# Substitutions in a minibinder against an Archangiaceae phosphatase-domain protein

The target is a phosphotyrosine protein phosphatase I domain-containing protein from Archangiaceae. The site lies mainly on helices near its C-terminus, where exposed leucines sit among charged side chains, and extends to a neighbouring strand.

Target sequence: MNPHHVVRVLFLSMGNAARSIMAEYLLRRLGHGCFETFSAGVTPRGMVHPLALKVLRERFRLEPEGARSKSWEELREERFDLVITLCDKANEAWAVWPGQPRAAYWDEPDPVAFEGSEAARERLFIQVGRELSQRLDLLCALPVEKLLHLPPGDARAAVPL

The starting binder had 63 residues and met the site with two helices.

Starting sequence: QSSDATFLLLMFLLDAAFKKFKAFEAEINAQNEGISEEEIEKIIDEIMKKMRERLKEKYRNLP

Here is the predicted structure of the unmutated complex.
């Protein structure tokens, strides 16, 4: 736990209204100062979905101060160490990002696009928030800063549980 | 560089481990009729805690 090197993480989704918002704030909490977190959209909806804010507040007891839906273009001069994309189309957007950040893809459903009952839609928001929290909890168990600078060969022995 | 490829492989393996965990969770849910959602959630939280502890131990001495 050395705070000299904070890992800068961007969560990128299409709309920046639910998944990437929830991930941004969850990692900020779970990372205990080891991460500086950001989010953006390829085609931002312009508004954070109320259910994303509700899940963060009620399930995670987290106030998402400053959460807003924004274009990746607002952050295009920012440098990131890691970009995590949350939809297939966002996978291609990071390729043009300055500074050549490392990238990963997490396949999570878009709860904003869900076309079912409102009760089922809220359950999907809760499920996605929980899944993101689980993924991020596992990420936080890794020494990400050291792994970003790991010499060749050693990390290939790192088999998942 | 080669460190980039190594990190990407680790992130891919982390995603694969998560997906195996979710498949296991779905199996528990399908087989445990009559168990409350609260009880299942506690079981899942305990498993997540054990996975987190194993990851921390495996990478404790990373140079």
């Amino acid at each position: 736990m050395n705070p000299h090197h904070v890992v800068r993480v961007l969560f990128l989704s299409m709309g920046n209204a639910a998944r990437s918002i929830m991930a941004e704030y969850l990692l900020r909490r779970l990372g205990h100062g080891c991460f500086e977190t950001f989010s953006a959209g390829v085609t931002p909806r312009g508004m954070v979905h109320p259910l994303a804010l509700k899940v963060l507040r009620e399930r995670f007891r987290l106030e998402p101060e400053g959460a807003r839906s924004k274009s990746w273009e607002e952050l295009r001069e920012e440098r990131f160490d890691l970009v995590i994309t949350l939809c297939d189309k966002a996978n291609e957007a990071w390729a043009v990002w300055p500074g050549q950040p490392r990238a990963a893809y997490w396949d999570e459903p878009d709860p904003v696009a869900f076309e079912g009952s409102e009760a089922a839609r809220e359950r999907l928001f809760i499920q996605v928030g929980r899944e993101l929290s689980q993924r991020l909890d596992l990420l936080c168990a890794l020494p990400v800063e050291k792994l970003l600078h790991l010499p060749p060969g050693d990390a290939r022995a790192a088999v998942p549980l | 560089q080669s460190s980039d490829a190594t990190f990407l492989l680790l992130m891919f393996l982390l995603d694969a481990a998560f997906k195996k965990f979710k498949a296991f969770e779905a199996e528990i849910n399908a087989q445990n009729e009559g168990i409350s959602e609260e009880e299942i959630e506690k079981i899942i939280d305990e498993i997540m805690k054990k996975m987190r502890e194993r990851l921390k131990e495996k990478y404790r001495n990373l140079p």

All structures and outcomes were computed, with binding judged from predicted interfaces rather than measured. A script chose the substitutions, and each candidate was compared with the parent sequence, meaning the best design up to then.

## M48L

M48L, in the binder's second helix, left the ranking about the same and was not kept. Methionine had rested against target Gln134 and Leu138, while leucine reached Asp137 and Leu138. Either hydrophobic side chain apparently covered that leucine adequately.

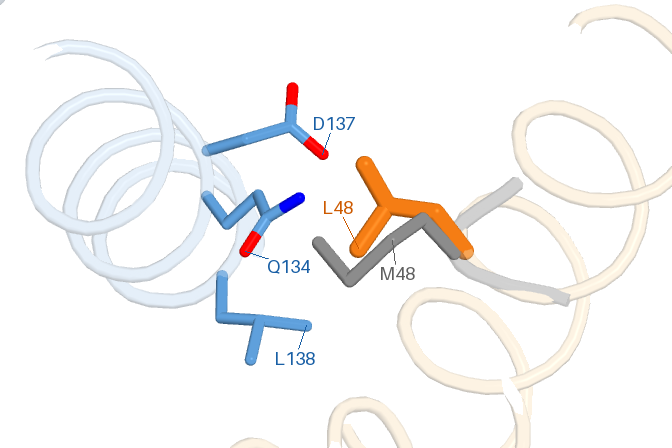
M48L with target Gln134, Asp137 and Leu138, showing the old side chain in gray, the new one in orange and target residues in blue. The close-ups each come from a single predicted structure, whose polar contacts are dashed; the text counts only contacts that most of the models share.

## F18R

F18R, in the first helix, ranked far worse. The binder's Phe18 had lain against target Glu131, Gln134 and Arg135, and with arginine no reliable complex emerged. The flat ring probably fitted against the carbon stems of these polar residues in a way a flexible, charged chain could not.

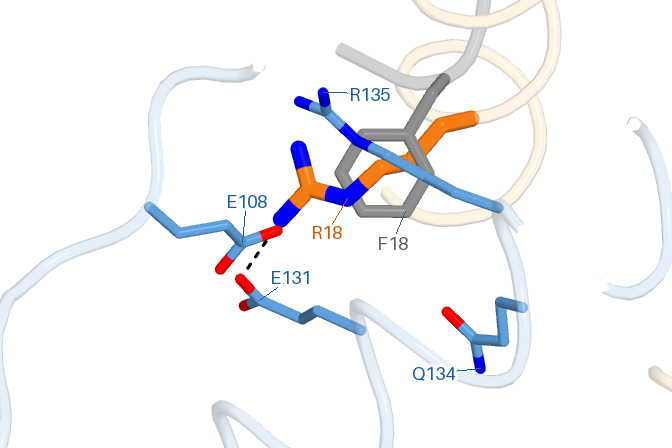
F18R with target Glu108, Glu131, Gln134 and Arg135.

## A17S + F18H

A17S + F18H brought a large predicted loss, with no dependable binding mode. The binder's Ala17 had made no consistent contact, so replacing Phe18 with a smaller, more polar ring was the likelier cause, although the two substitutions were not separated.

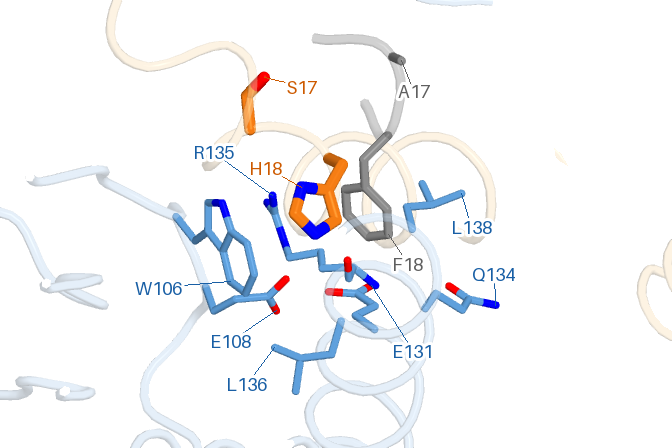
A17S + F18H laid onto the parent's pose, with target Glu131, Gln134, Arg135 and Leu138.

## R52D + L62A

R52D + L62A was predicted to bind far worse, and its placement was uncertain. The binder's Arg52, in the second helix, had formed a salt bridge with target Asp137, which an aspartate would be expected to repel. Binder Leu62, in the tail, had touched target Pro143, Leu147 and Leu150, so shortening it may also have mattered.

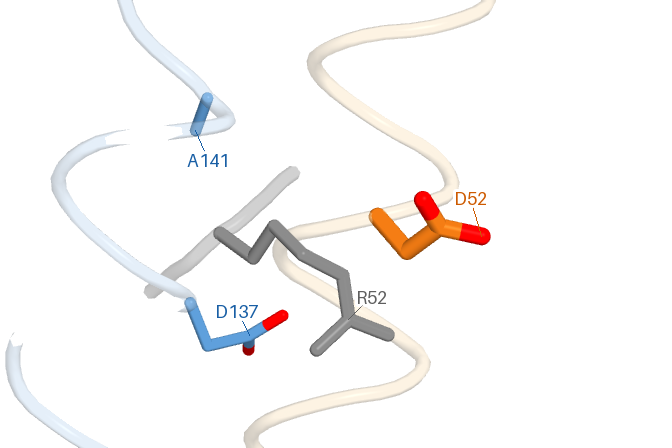
R52D laid onto the parent's pose, with target Asp137 and Ala141.

## T6V

T6V made no real difference to the ranking and was dropped. Both of these similarly shaped side chains touched target Ala155 from the first helix, suggesting that the threonine hydroxyl contributed little.

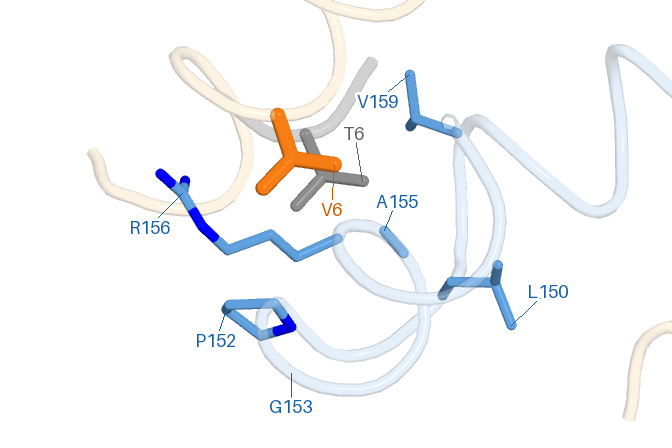
T6V with target Leu150, Pro152, Ala155 and Arg156.

## R60D

R60D gave a large predicted gain and became the parent sequence. Neither side chain, at the end of the second helix, made consistent contact with the target, but the pose shifted. Binder Ser3 gained a hydrogen bond to target Arg102, and binder Arg52 gained one to the backbone of target Asp137, while some hydrophobic packing was lost. The charge reversal presumably acted indirectly, in a way the contacts did not reveal.

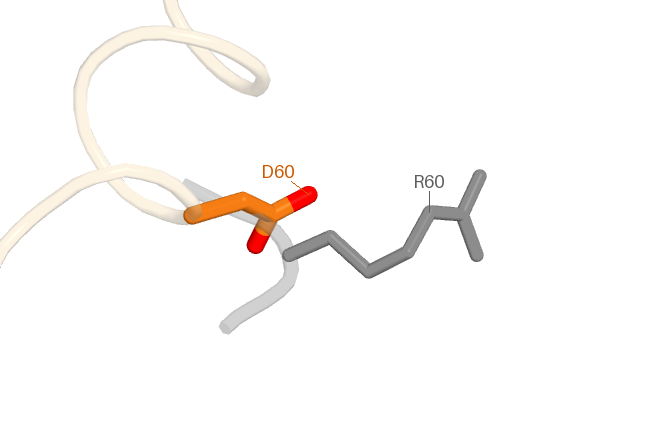
R60D, with the old binder laid onto the new pose and no target residue close enough to draw.

## M51S + Y59V

M51S + Y59V, both in the second helix, ranked better and was carried forward. Binder position 51 only grazed target Leu138 before and after. Valine retained the tyrosine's contact with target Pro143 and added Lys146, which binder Leu10 now met in place of Leu147. A compact side chain may have suited this spot, though neither substitution was tested alone.

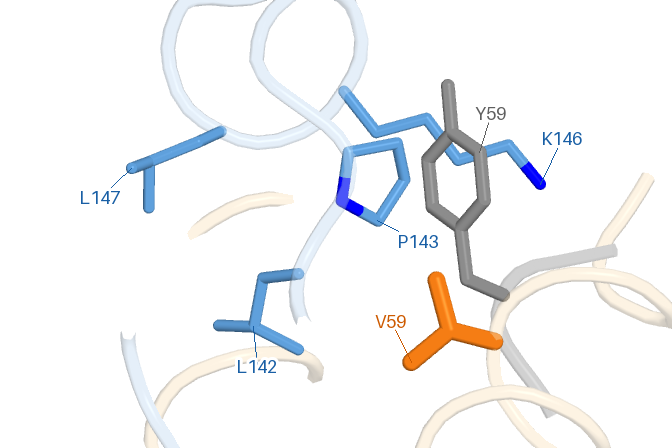
Y59V with target Leu142, Pro143, Lys146 and Leu147.

## D4E

With D4E the ranking held level, and the parent sequence stayed. This first-helix position now only brushed target Arg102, and the longer acid came no closer to a firm contact.

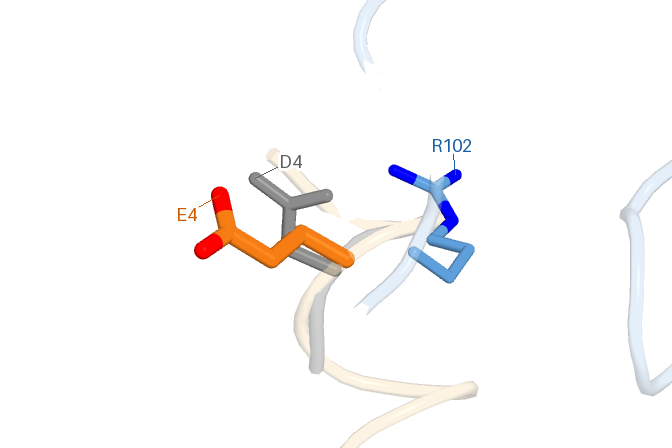
D4E with target Arg102.

## E39A

E39A produced neither a predicted gain nor a loss and was set aside. Neither side chain at this second-helix position engaged the target, so the charge seemed dispensable.

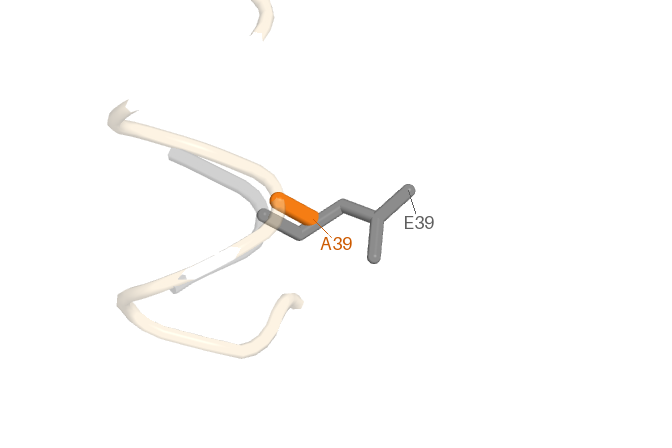
E39A, with no target residue close enough to draw.

## L14D + E25L

L14D + E25L ranked far worse and yielded no trustworthy pose. In the first helix, binder Leu14 had nestled against target Leu138 and Leu139, while binder Glu25 had formed a salt bridge with target Arg130 and a hydrogen bond with Gln134. The pair put a charge on a hydrophobic patch and a hydrocarbon among polar partners, and either could have been costly.

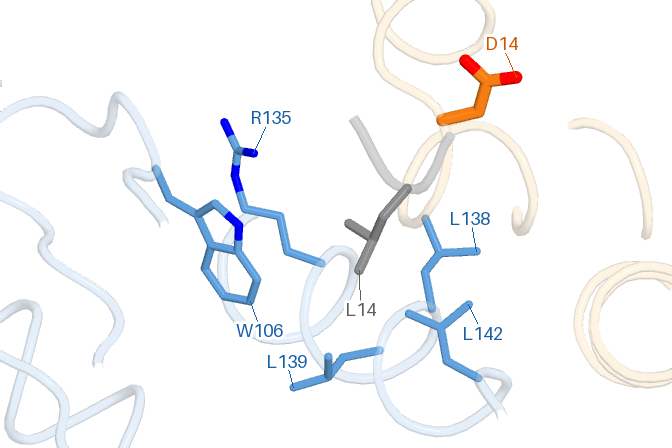
L14D laid onto the parent's pose, with target Trp106, Arg135, Leu138 and Leu139.

## M11I

A large predicted loss followed M11I. Both side chains reached from the first helix to target Ala104, but binder Arg52 lost its hydrogen bond to the target backbone and nearby packing rearranged. Branched isoleucine may have fitted less easily than flexible methionine, although the contacts explained little of the drop.

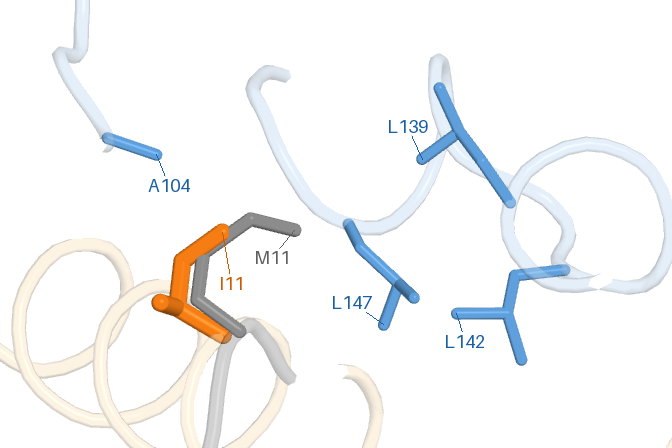
M11I with target Ala104, Leu139, Leu142 and Leu147.

## M11R + A17I + F18Y + R52K

M11R + A17I + F18Y + R52K was predicted to bind far worse, without a credible complex. It placed a charge by target Ala104, added bulk where binder Ala17 now met target Leu138, gave binder Phe18 a hydroxyl and changed the partner of target Asp137. No single substitution could be blamed.

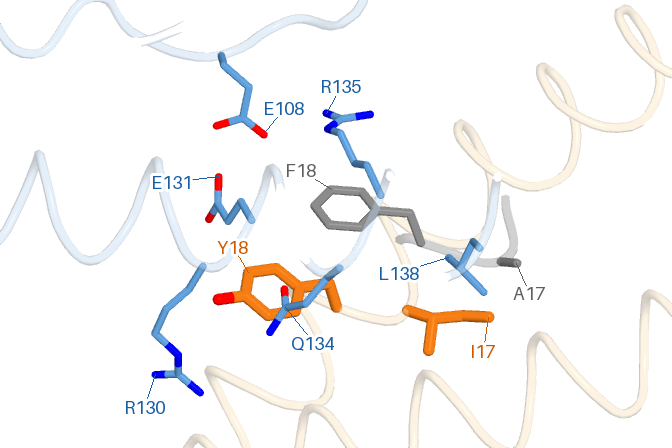
A17I + F18Y laid onto the parent's pose, with target Glu131, Gln134, Arg135 and Leu138.

## A17F + E25H + S51L + R52Y

A17F + E25H + S51L + R52Y also ranked far worse, and no convincing pose was found. The binder gave up the side chains that formed salt bridges with target Arg130 and Asp137, and two small residues near target Leu138 became bulky. Lost charge pairing and crowding were both plausible causes.

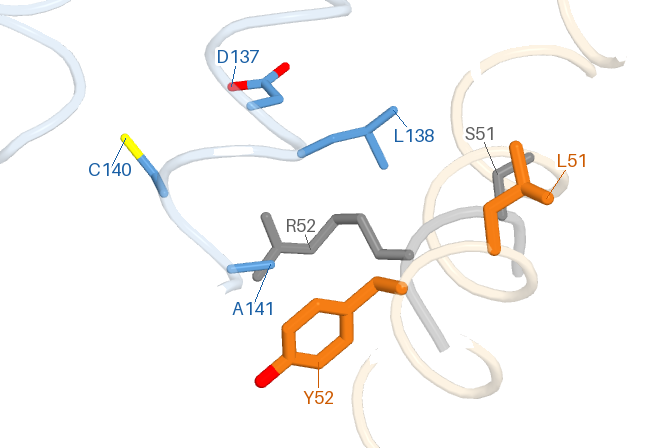
S51L + R52Y with target Asp137, Leu138 and Ala141.

## L62F

For L62F, the result was a large predicted loss. Binder Leu62 no longer had a consistent contact in this parent, and phenylalanine merely skimmed target Lys146. Binder Arg52 again lost its hydrogen bond to the target backbone, but the contacts offered no clear reason for so large an effect.

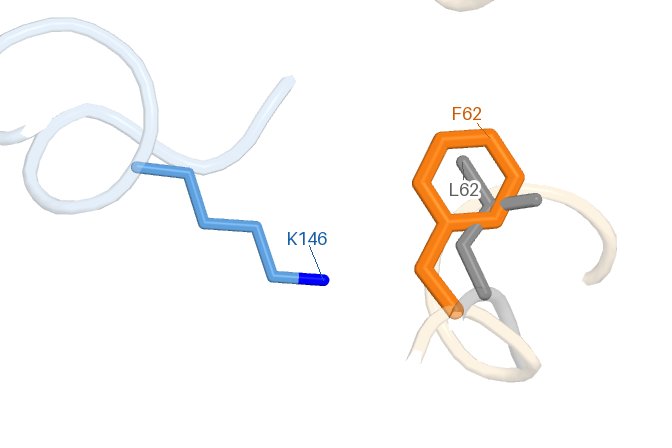
L62F with target Lys146.

## L10A

L10A ranked level with the parent sequence and was not adopted. In the first helix, leucine had touched target Lys146, whereas alanine touched Leu147. Binder Val59 moved from target Pro143 to Leu142 and Leu147, perhaps compensating for the lost bulk.

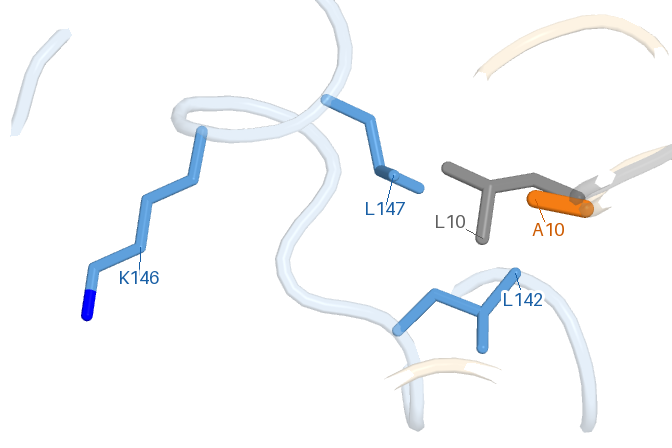
L10A with target Leu142, Lys146 and Leu147.

## E25Q

E25Q was predicted to bind far worse. Glutamine lost the salt bridge to target Arg130 and the hydrogen bond to Gln134, which it now scarcely reached. Because the two side chains are nearly the same shape, the negative charge was probably what mattered, in keeping with the earlier losses involving leucine and histidine here.

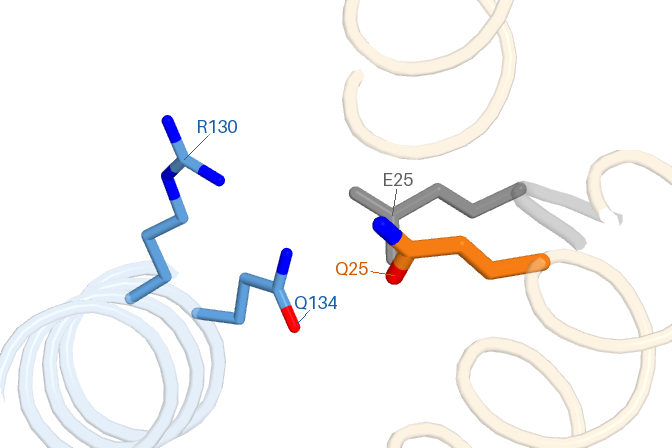
E25Q with target Arg130 and Gln134.

## D4E + N29I + I35K + K56R

D4E + N29I + I35K + K56R ranked better and became the parent sequence. In the second helix, Lys56 had only grazed target Ala141, while arginine lay against Pro143. Binder positions 29 and 35 had no consistent target contacts, and D4E alone had been neutral. The new packing may have helped, but it was not isolated. Binder Arg52 lost its hydrogen bond to the target backbone here too, so that bond appeared not to be essential.

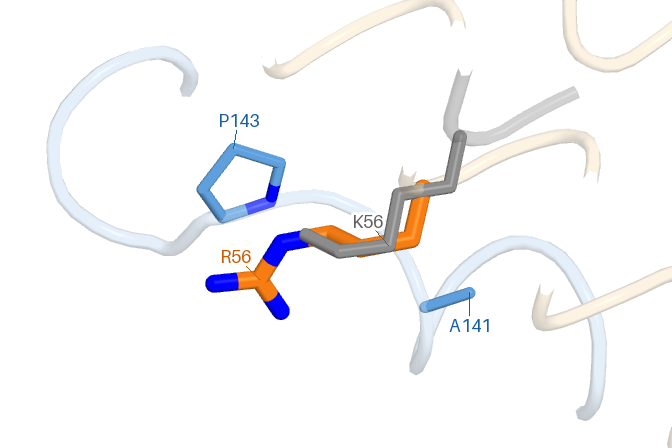
K56R with target Ala141 and Pro143.

## L62I

L62I left predicted binding essentially unchanged and was not kept. Leucine had been marginally in contact with target Lys146, and isoleucine formed a backbone hydrogen bond to it, with no evident benefit.

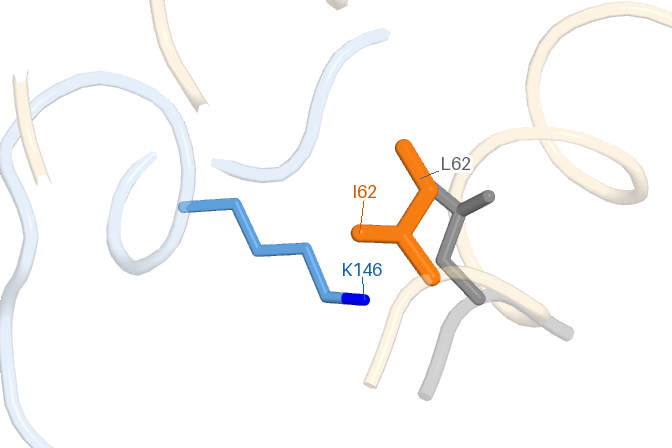
L62I with target Lys146.

## The best design and what the predictions favor

The best design carried D4E + N29I + I35K + M51S + K56R + Y59V + R60D. It ranked far better than the start, and its interface was modelled with confidence.

Final sequence: QSSEATFLLLMFLLDAAFKKFKAFEAEIIAQNEGKSEEEIEKIIDEIMKKSRERLREKVDNLP

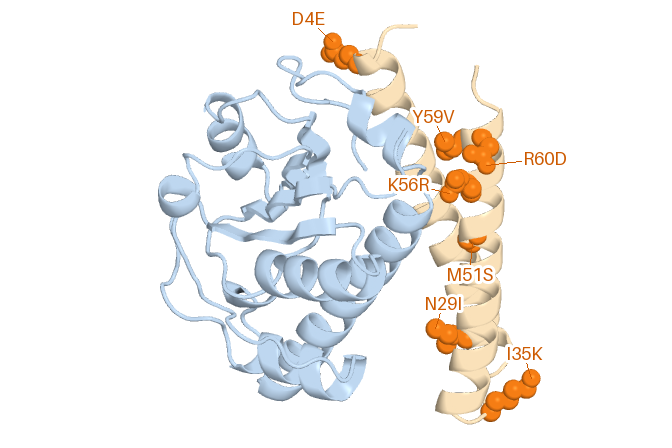
The final complex, with the target in pale blue, the binder in pale orange and side chains that differ from the start as orange spheres.

The predictions favor a hydrophobic binder face over target Ala104, Leu138, Leu139, Leu142 and Leu147, supplied by Phe7, Met11, Leu14 and Leu55. Binder Phe18 belongs against target Glu131, Gln134 and Arg135, with small Ala17 beside Leu138. Around this core they favor matched charges: binder Glu25 with target Arg130, Lys22 with Glu131, and Arg52 with Asp137. Single substitutions supported Met11, Phe18 and Glu25, while Leu14, Ala17 and Arg52 were changed only in combinations, and Phe7, Lys22 and Leu55 were never varied.

Toward the binder's C-terminus, the predictions favor Asp60 and, less certainly, Arg56 and Val59 against target Pro143. Binder positions 4, 6, 10, 39 and 48 tolerated the changes tried. They argue against isoleucine or a charge at 11, polar replacements for Phe18, charging Leu14, neutralizing Glu25, giving up Arg52, or placing phenylalanine at 62.